# Substitutions in a minibinder against ribonuclease VapC

The target is ribonuclease VapC from Methylobacteriaceae.

Target sequence: MTGLLFFDTNLLIYAMDPRDPTRRAASMALIGQARTLRRLVVSPQILNECYRVLVHRLRLADAPSAARYLSAFHGACTAPLDVDTHRSAIELEARHGLSWWDSLAVASALQARCDHFVSEDLNDGQAIEALTVVNPFTWNARARLALI

Starting binder sequence: SSSLAELAKFLFNLFLSFLEALDAVNAAAESSDDDDETESSISSLYKKFDKELDEFDAENADDVDDRDDF

The predicted pose of the binder on its target:
């Protein structure tokens, strides 16, 4: 019952975004709970996407600050991004019709043996191979992720 | 009033301190058999963190409420 949880880029971004206090608070709580239970997983893609958004798109952080924030997730960055990930993503895109970047993130999550993919952008409850998508901002997300 | 980047920097430091504190409690728990003490320490960290977030949100609620035209 204590499977690994792959967190999409937006969770890391919302945690630092003062413009949406509701999503910020929810994201902070989910990150903290998954981390306390050692269930939090990200991939190099998630870290790289988060850096680009925080530093270049939203400008919520300068490069040193973003690097410090993201370094706190290095221990959770256990999902791979290698040639096998790339090959699996091509197959997932063909089978499931996901966007390319979502297919790549999902491939990383499957290779890390995650049970859930925590994302606002995919369809809540969707099964993708062994993964179940959970929208973190639904009222019962924490219960479905076994984090309460 | 504070800029968006300054608000983000405050949240940044607050959240990182919280995550570091959680990691420290979990590290100490690996050398201890007292699960109740570990749960109490984690609960205290969440209570402190939630209080600080509530104070931040209360202090900055007016900064995002732009109801007046200029």
């Amino acid at each position: 019952m204590t499977g690994l949880l792959f967190f999409d880029t937006n969770l890391l971004i919302y945690a630092m975004d003062p413009r949406d206090p509701t999503r910020r608070a929810a994201s902070m709580a989910l990150i903290g709970q998954a981390r306390t239970l050692r269930r939090l997983v990200v991939s190099p893609q998630i870290l790289n996407e988060c850096y680009r958004v925080l530093v270049h798109r939203l400008r919520l952080a300068d490069a040193p600050s973003a690097a410090r924030y993201l370094s706190a997730f290095h221990g959770a960055c256990t999902a791979p991004l290698d040639v096998d990930t790339h090959r699996s993503a091509i197959e997932l895109e063909a089978r499931h019709g996901l966007s390319w970047w979502d297919s790549l993130a999902v491939a990383s999550a499957l290779q890390a043996r995650c049970d859930h993919f925590v994302s606002e952008d995919l369809n809540d409850g969707q099964a993708i191979e062994a993964l179940t998508v959970v929208n973190p901002f639904t009222w019962n997300a924490r219960a479905r992720l076994a984090l309460i | 009033s504070s800029s968006l980047a300054e608000l983000a920097k405050f949240l940044f430091n607050l959240f990182l301190s919280f995550l570091e504190a959680l990691d420290a409690v979990n590290a100490a728990a690996e050398s201890s058999d007292d699960d109740d003490e570990t749960e109490s320490s984690i609960s205290s960290l969440y209570k402190k963190f939630d209080k600080e977030l509530d104070e931040f949100d209360a202090e900055n609620a007016d900064d995002v409420d732009d109801r007046d035209d200029f």

All structures and binding effects here are model predictions, and experiments might show something different.

## What does E39→K do to the binder?

It is predicted to be neutral, so the starting design remains the running best. Neither glutamate nor lysine at this second-helix position keeps in touch with the target, which may explain why reversing the charge matters little.

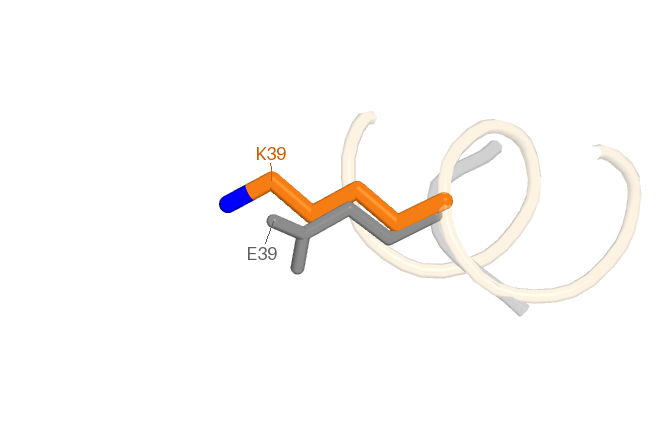
E39→K has no target residue near enough to draw; close-ups show old side chains in gray, new ones in orange and target residues in blue. Each close-up shows one of several predicted models, with close polar atoms joined by dashes; the text follows the consensus of the predictions, so the two can differ.

## How do L11→K, F12→Y and L22→N fare together?

Computed binding drops sharply, and the mutant cannot be placed reliably. In the binder's first helix, L11 lies against target P18, R24 and M28, F12 against M16, S65, R68 and Y69, and L22 against G32. Every replacement is more polar, plausibly a poor match for these surfaces.

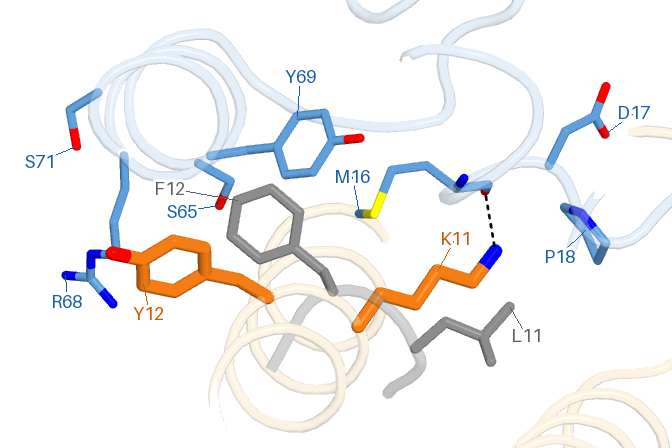
F12→Y and L11→K, with target M16, P18, S65, R68 and Y69.

## What comes of L16→F, I42→F and Y46→E?

They are predicted to stabilize the complex, making this mutant the running best. Binder position 16 keeps target R68 and trades Y69 for A72, while F42 rests on target T36, which isoleucine only grazed. Binder E46 gives up the tyrosine's hydrogen bonds to the backbone of target G32 and Q33. Added aromatic packing may outweigh that loss, but the credit is shared.

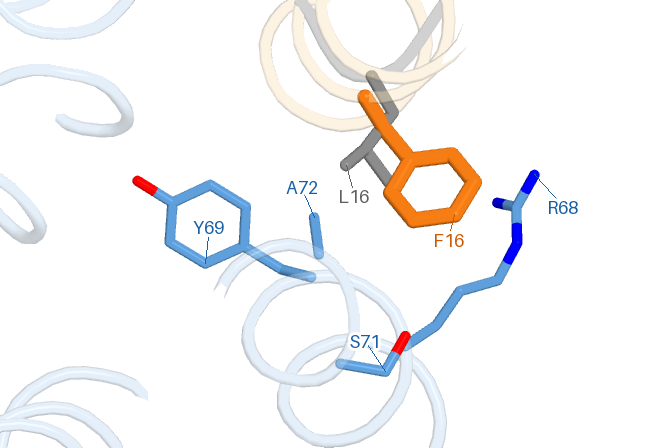
L16→F, with target R68, Y69, S71 and A72.

## What is the effect of L11→V?

It is predicted to be strongly deleterious. Leucine sits snugly against target P18, R24 and M28, whereas valine merely brushes them and A15. Valine is a carbon shorter, so hydrophobicity without reach seems insufficient.

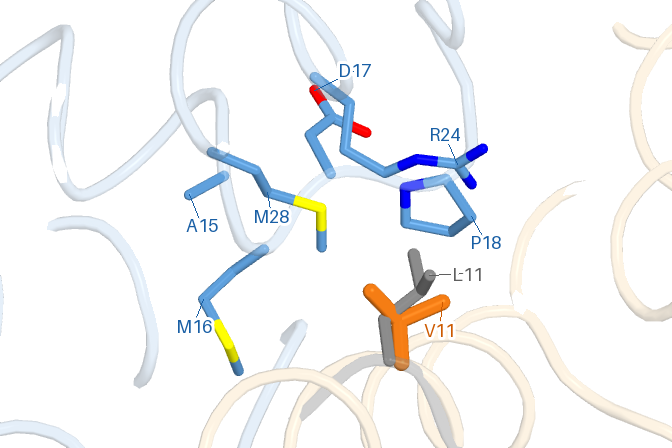
L11→V, with target A15, P18, R24 and M28.

## What happens with L4→Q, L19→A and F42→I?

Computed binding falls steeply, and no dependable binding mode emerges. Binder L4 meets target P18, R19 and L60, L19 meets R35 and F73, and F42 meets T36. The mutant probably strips away nonpolar contact at several sites at once.

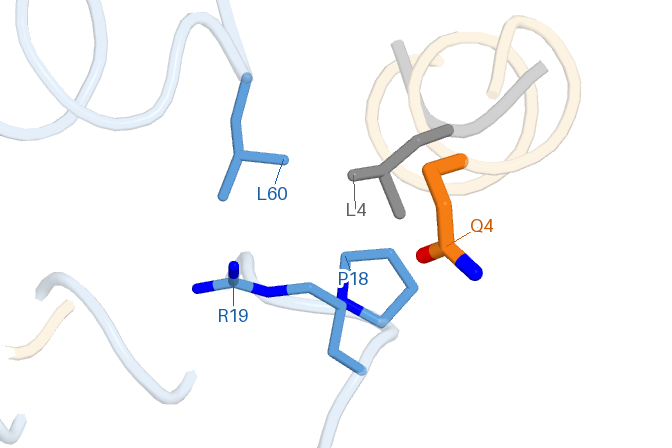
L4→Q, with target P18, R19 and L60.

## How does the complex respond to L4→I, A8→P and N13→G?

It is predicted to be greatly destabilized, with the binder's placement uncertain. Binder L4 and A8 both touch target P18 and L60, and N13 hydrogen-bonds to target R68. Proline and glycine tend to disrupt helices, so the first helix itself may suffer.

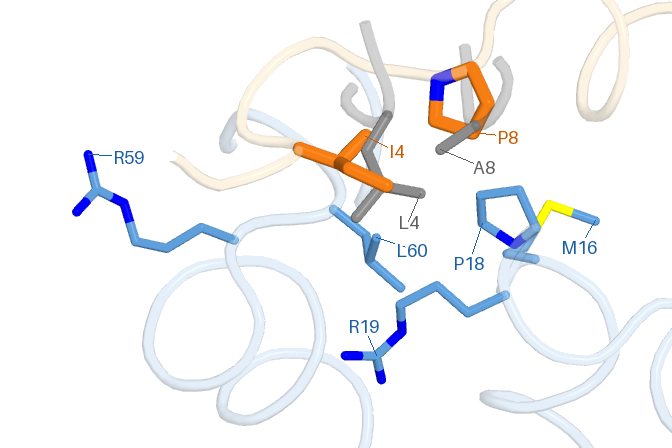
L4→I and A8→P, with target P18, R19 and L60.

## What does F16→Q change?

Computed binding goes down. The phenyl ring lies against target R68 and A72, while glutamine only skims R68 and Y69, and binder N13 loses its hydrogen bond to R68. A broad nonpolar side chain appears to suit this patch better than an amide.

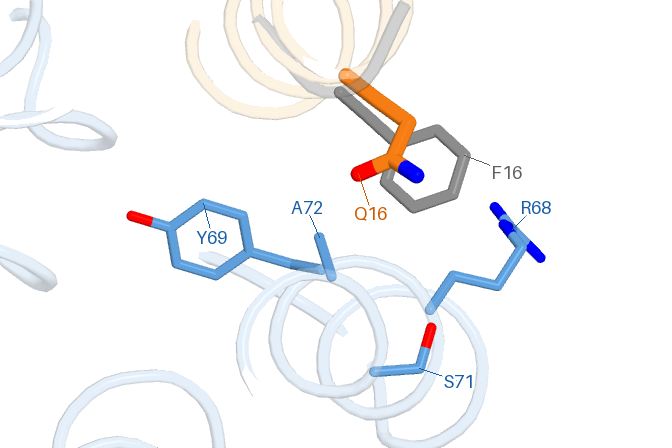
F16→Q, with target R68, Y69 and A72.

## Where do L11→K, F16→D and L19→I lead?

They are predicted to be highly deleterious, and the model finds no convincing arrangement. Charges replace the binder side chains covering target P18, R24 and M28 and target R68 and A72, while the one facing R35 and F73 changes shape. Burying charge is a likely cost, though no substitution is isolated.

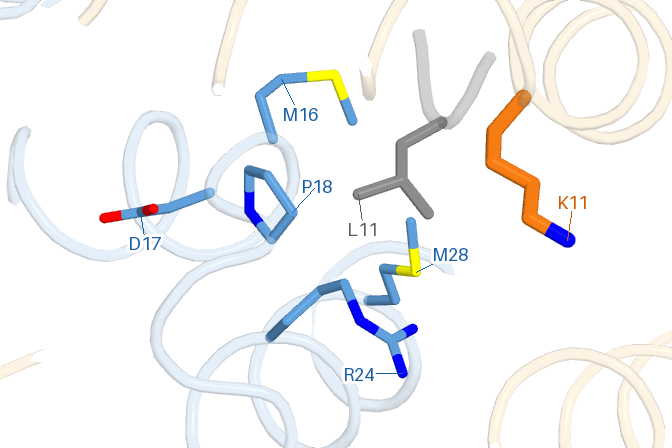
L11→K laid onto the earlier design's pose, with target M16, P18, R24 and M28.

## What follows from L19→V?

It is predicted to destabilize the complex severely. Valine retains target R35 but no longer reaches F73. Binder F15 picks up target A72 and F73, while binder N13 loses its bond to target R68. Leucine's length may help seat the whole helix.

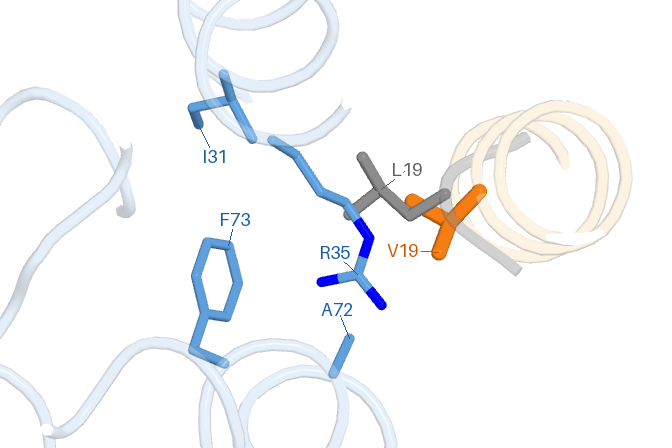
L19→V, with target I31, R35, A72 and F73.

## How do F16→Q, L19→W and L22→T work out?

Computed binding plunges, leaving no trustworthy model of the complex. The original residues cover target R68 and A72, R35 and F73, and G32 and R35, respectively. F16→Q is unfavorable alone, and a bulky tryptophan and a small polar threonine may compound the effect.

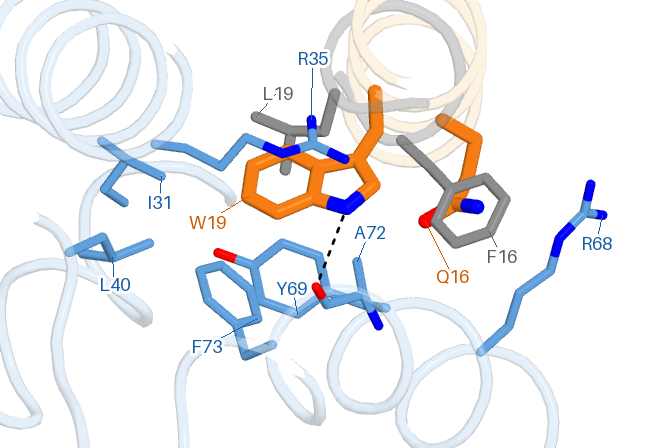
L19→W and F16→Q, with target R35, R68, A72 and F73.

## What do L7→D, N26→K and F42→V bring?

Together they are predicted to be very deleterious. Binder D7 still meets target P18, but now sets a charge against that nonpolar ring. Binder K26 touches target T36 without the asparagine's hydrogen bonds to T36 and R38, and V42 falls away from the target. Any of these could contribute.

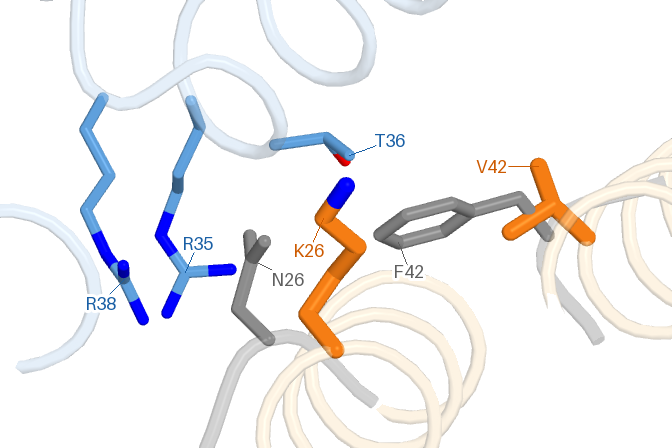
N26→K and F42→V, with target R35, T36 and R38.

## What about L11→F?

Computed binding goes down a long way, and the binder has no reliable placement. The ring may be too bulky for leucine's space among target P18, R24 and M28. With the valine result, this suggests a site selective for size and shape.

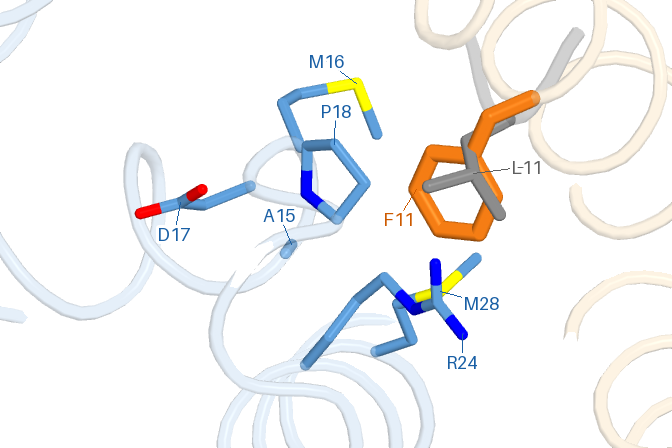
L11→F, with target M16, P18, R24 and M28.

## What results from F12→I, E39→K and D68→N?

The trio is predicted to be beneficial and becomes the running best. Binder I12 adds target R68 and Y69 to the M16 and S65 that phenylalanine touches in the previous running best. Binder K39 reaches target I148, while position 68 makes no lasting contact before or after.

The binder also shifts: L4, L7 and A8 leave target P18, and F18 gains target A29. E39→K was neutral in the starting design, but the benefit here cannot be assigned to one substitution.

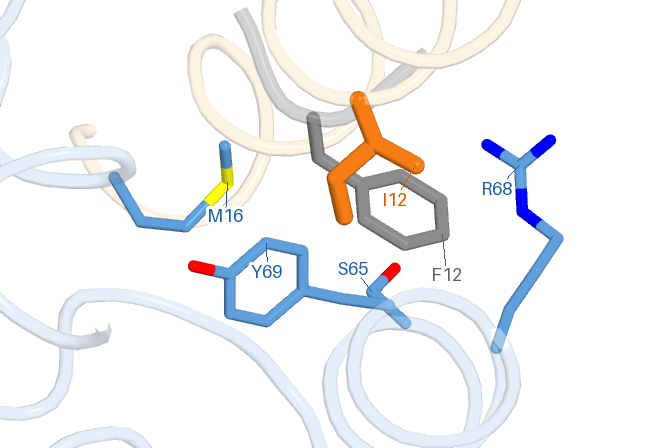
F12→I, with target M16, S65, R68 and Y69.

## How does F49→L affect the complex?

It is predicted to stabilize it, so this mutant takes over as the running best. Both side chains contact target M28, and binder L53 now also meets target R24. The smaller leucine may let the second helix settle closer.

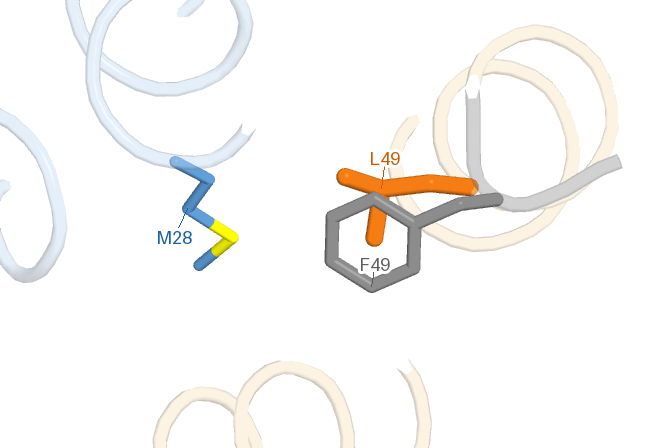
F49→L, with target M28.

## What is the outcome of L49→M, L53→E and R67→D?

Computed binding declines markedly. Binder M49 keeps target M28, but E53 exchanges leucine's packing against target R24, A25 and M28 for a salt bridge to R24. Binder D67 removes a like-charge pairing with target R19, along with contact to R19 and P18. Better charge matching apparently cannot repay the lost packing.

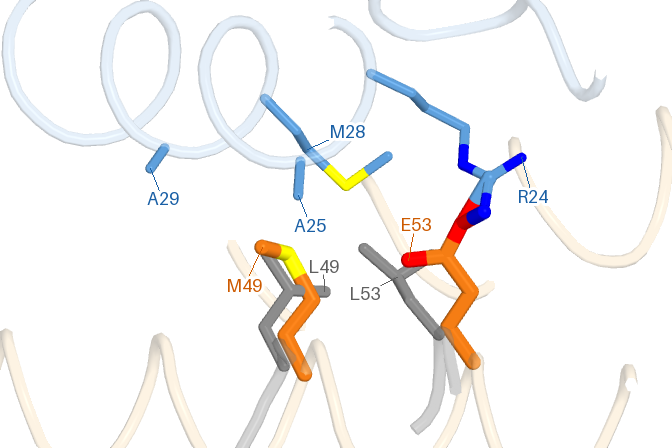
L53→E and L49→M, with target R24, A25 and M28.

## What does A5→K do?

It is predicted to be neutral and is not kept. Alanine hardly reaches target L60 and D62, whereas lysine rests against A61 and D62. Binder N26 loses its hydrogen bond to target T36, perhaps offsetting the new contact.

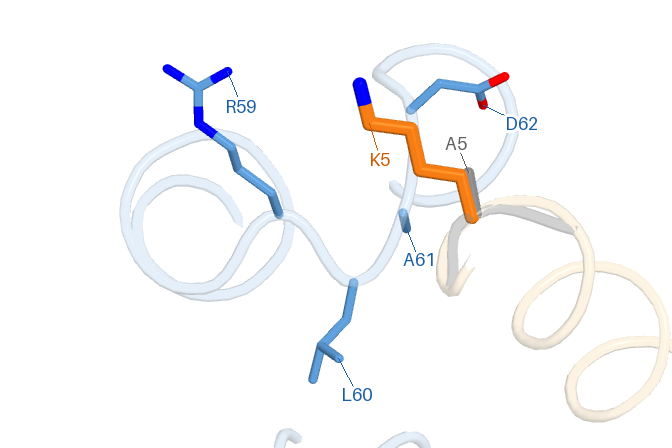
A5→K, with target L60, A61 and D62.

## How do F15→N, D50→V and V64→I perform?

They are predicted to destabilize the complex heavily, and no credible binding mode remains. Binder F15 nestles among target M16, M28, I31, Y69 and F73, while D50 grazes target A25 and V64 touches target P18. Losing the ring from that hydrophobic pocket is the likeliest cause, though it is not tested alone.

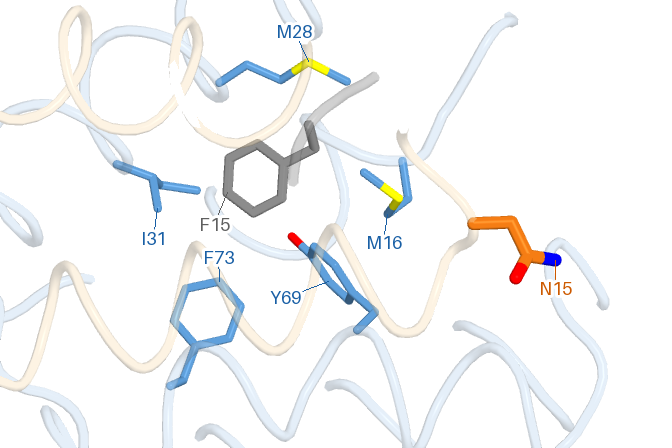
F15→N laid onto the earlier design's pose, with target M16, M28, I31, Y69 and F73.

## Which design comes out best?

The F49→L mutant does, retaining L16→F, I42→F, Y46→E, F12→I, E39→K and D68→N. Its computed binding is far better than the starting design's, and its interface is modelled with confidence.

Final binder sequence: SSSLAELAKFLINLFFSFLEALDAVNAAAESSDDDDETKSSFSSLEKKLDKELDEFDAENADDVDDRNDF

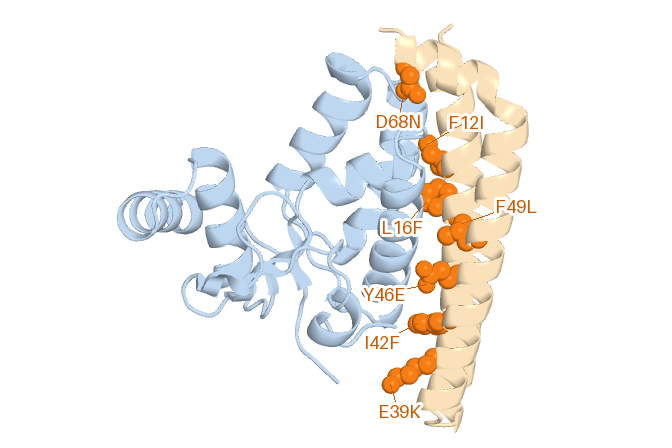
The final complex, with the target pale blue, the binder pale orange and side chains that differ from the start as orange spheres.

## What does this target want from a binder?

The predictions favor a hydrophobic first-helix face: binder F15 in the pocket around target M16, M28 and Y69, flanked by L11, I12, F16 and L19. Single substitutions support leucine at 11 and 19 and a large nonpolar side chain at 16. On the second helix, they favor leucine over phenylalanine at 49, while F42 and L53 have support only from combined changes.

Polar contacts border this core in the final model. Binder K9, D23, E30, E46 and D57 form salt bridges with target D62, R35, R38, R142 and R24, respectively, and binder N13 and N26 hydrogen-bond to target R68 and T36.

The predictions disfavor valine at 11 or 19, phenylalanine at 11 and glutamine at 16. Less directly, they argue against charges in the core, helix breakers in the first helix, and trading nonpolar packing for a salt bridge.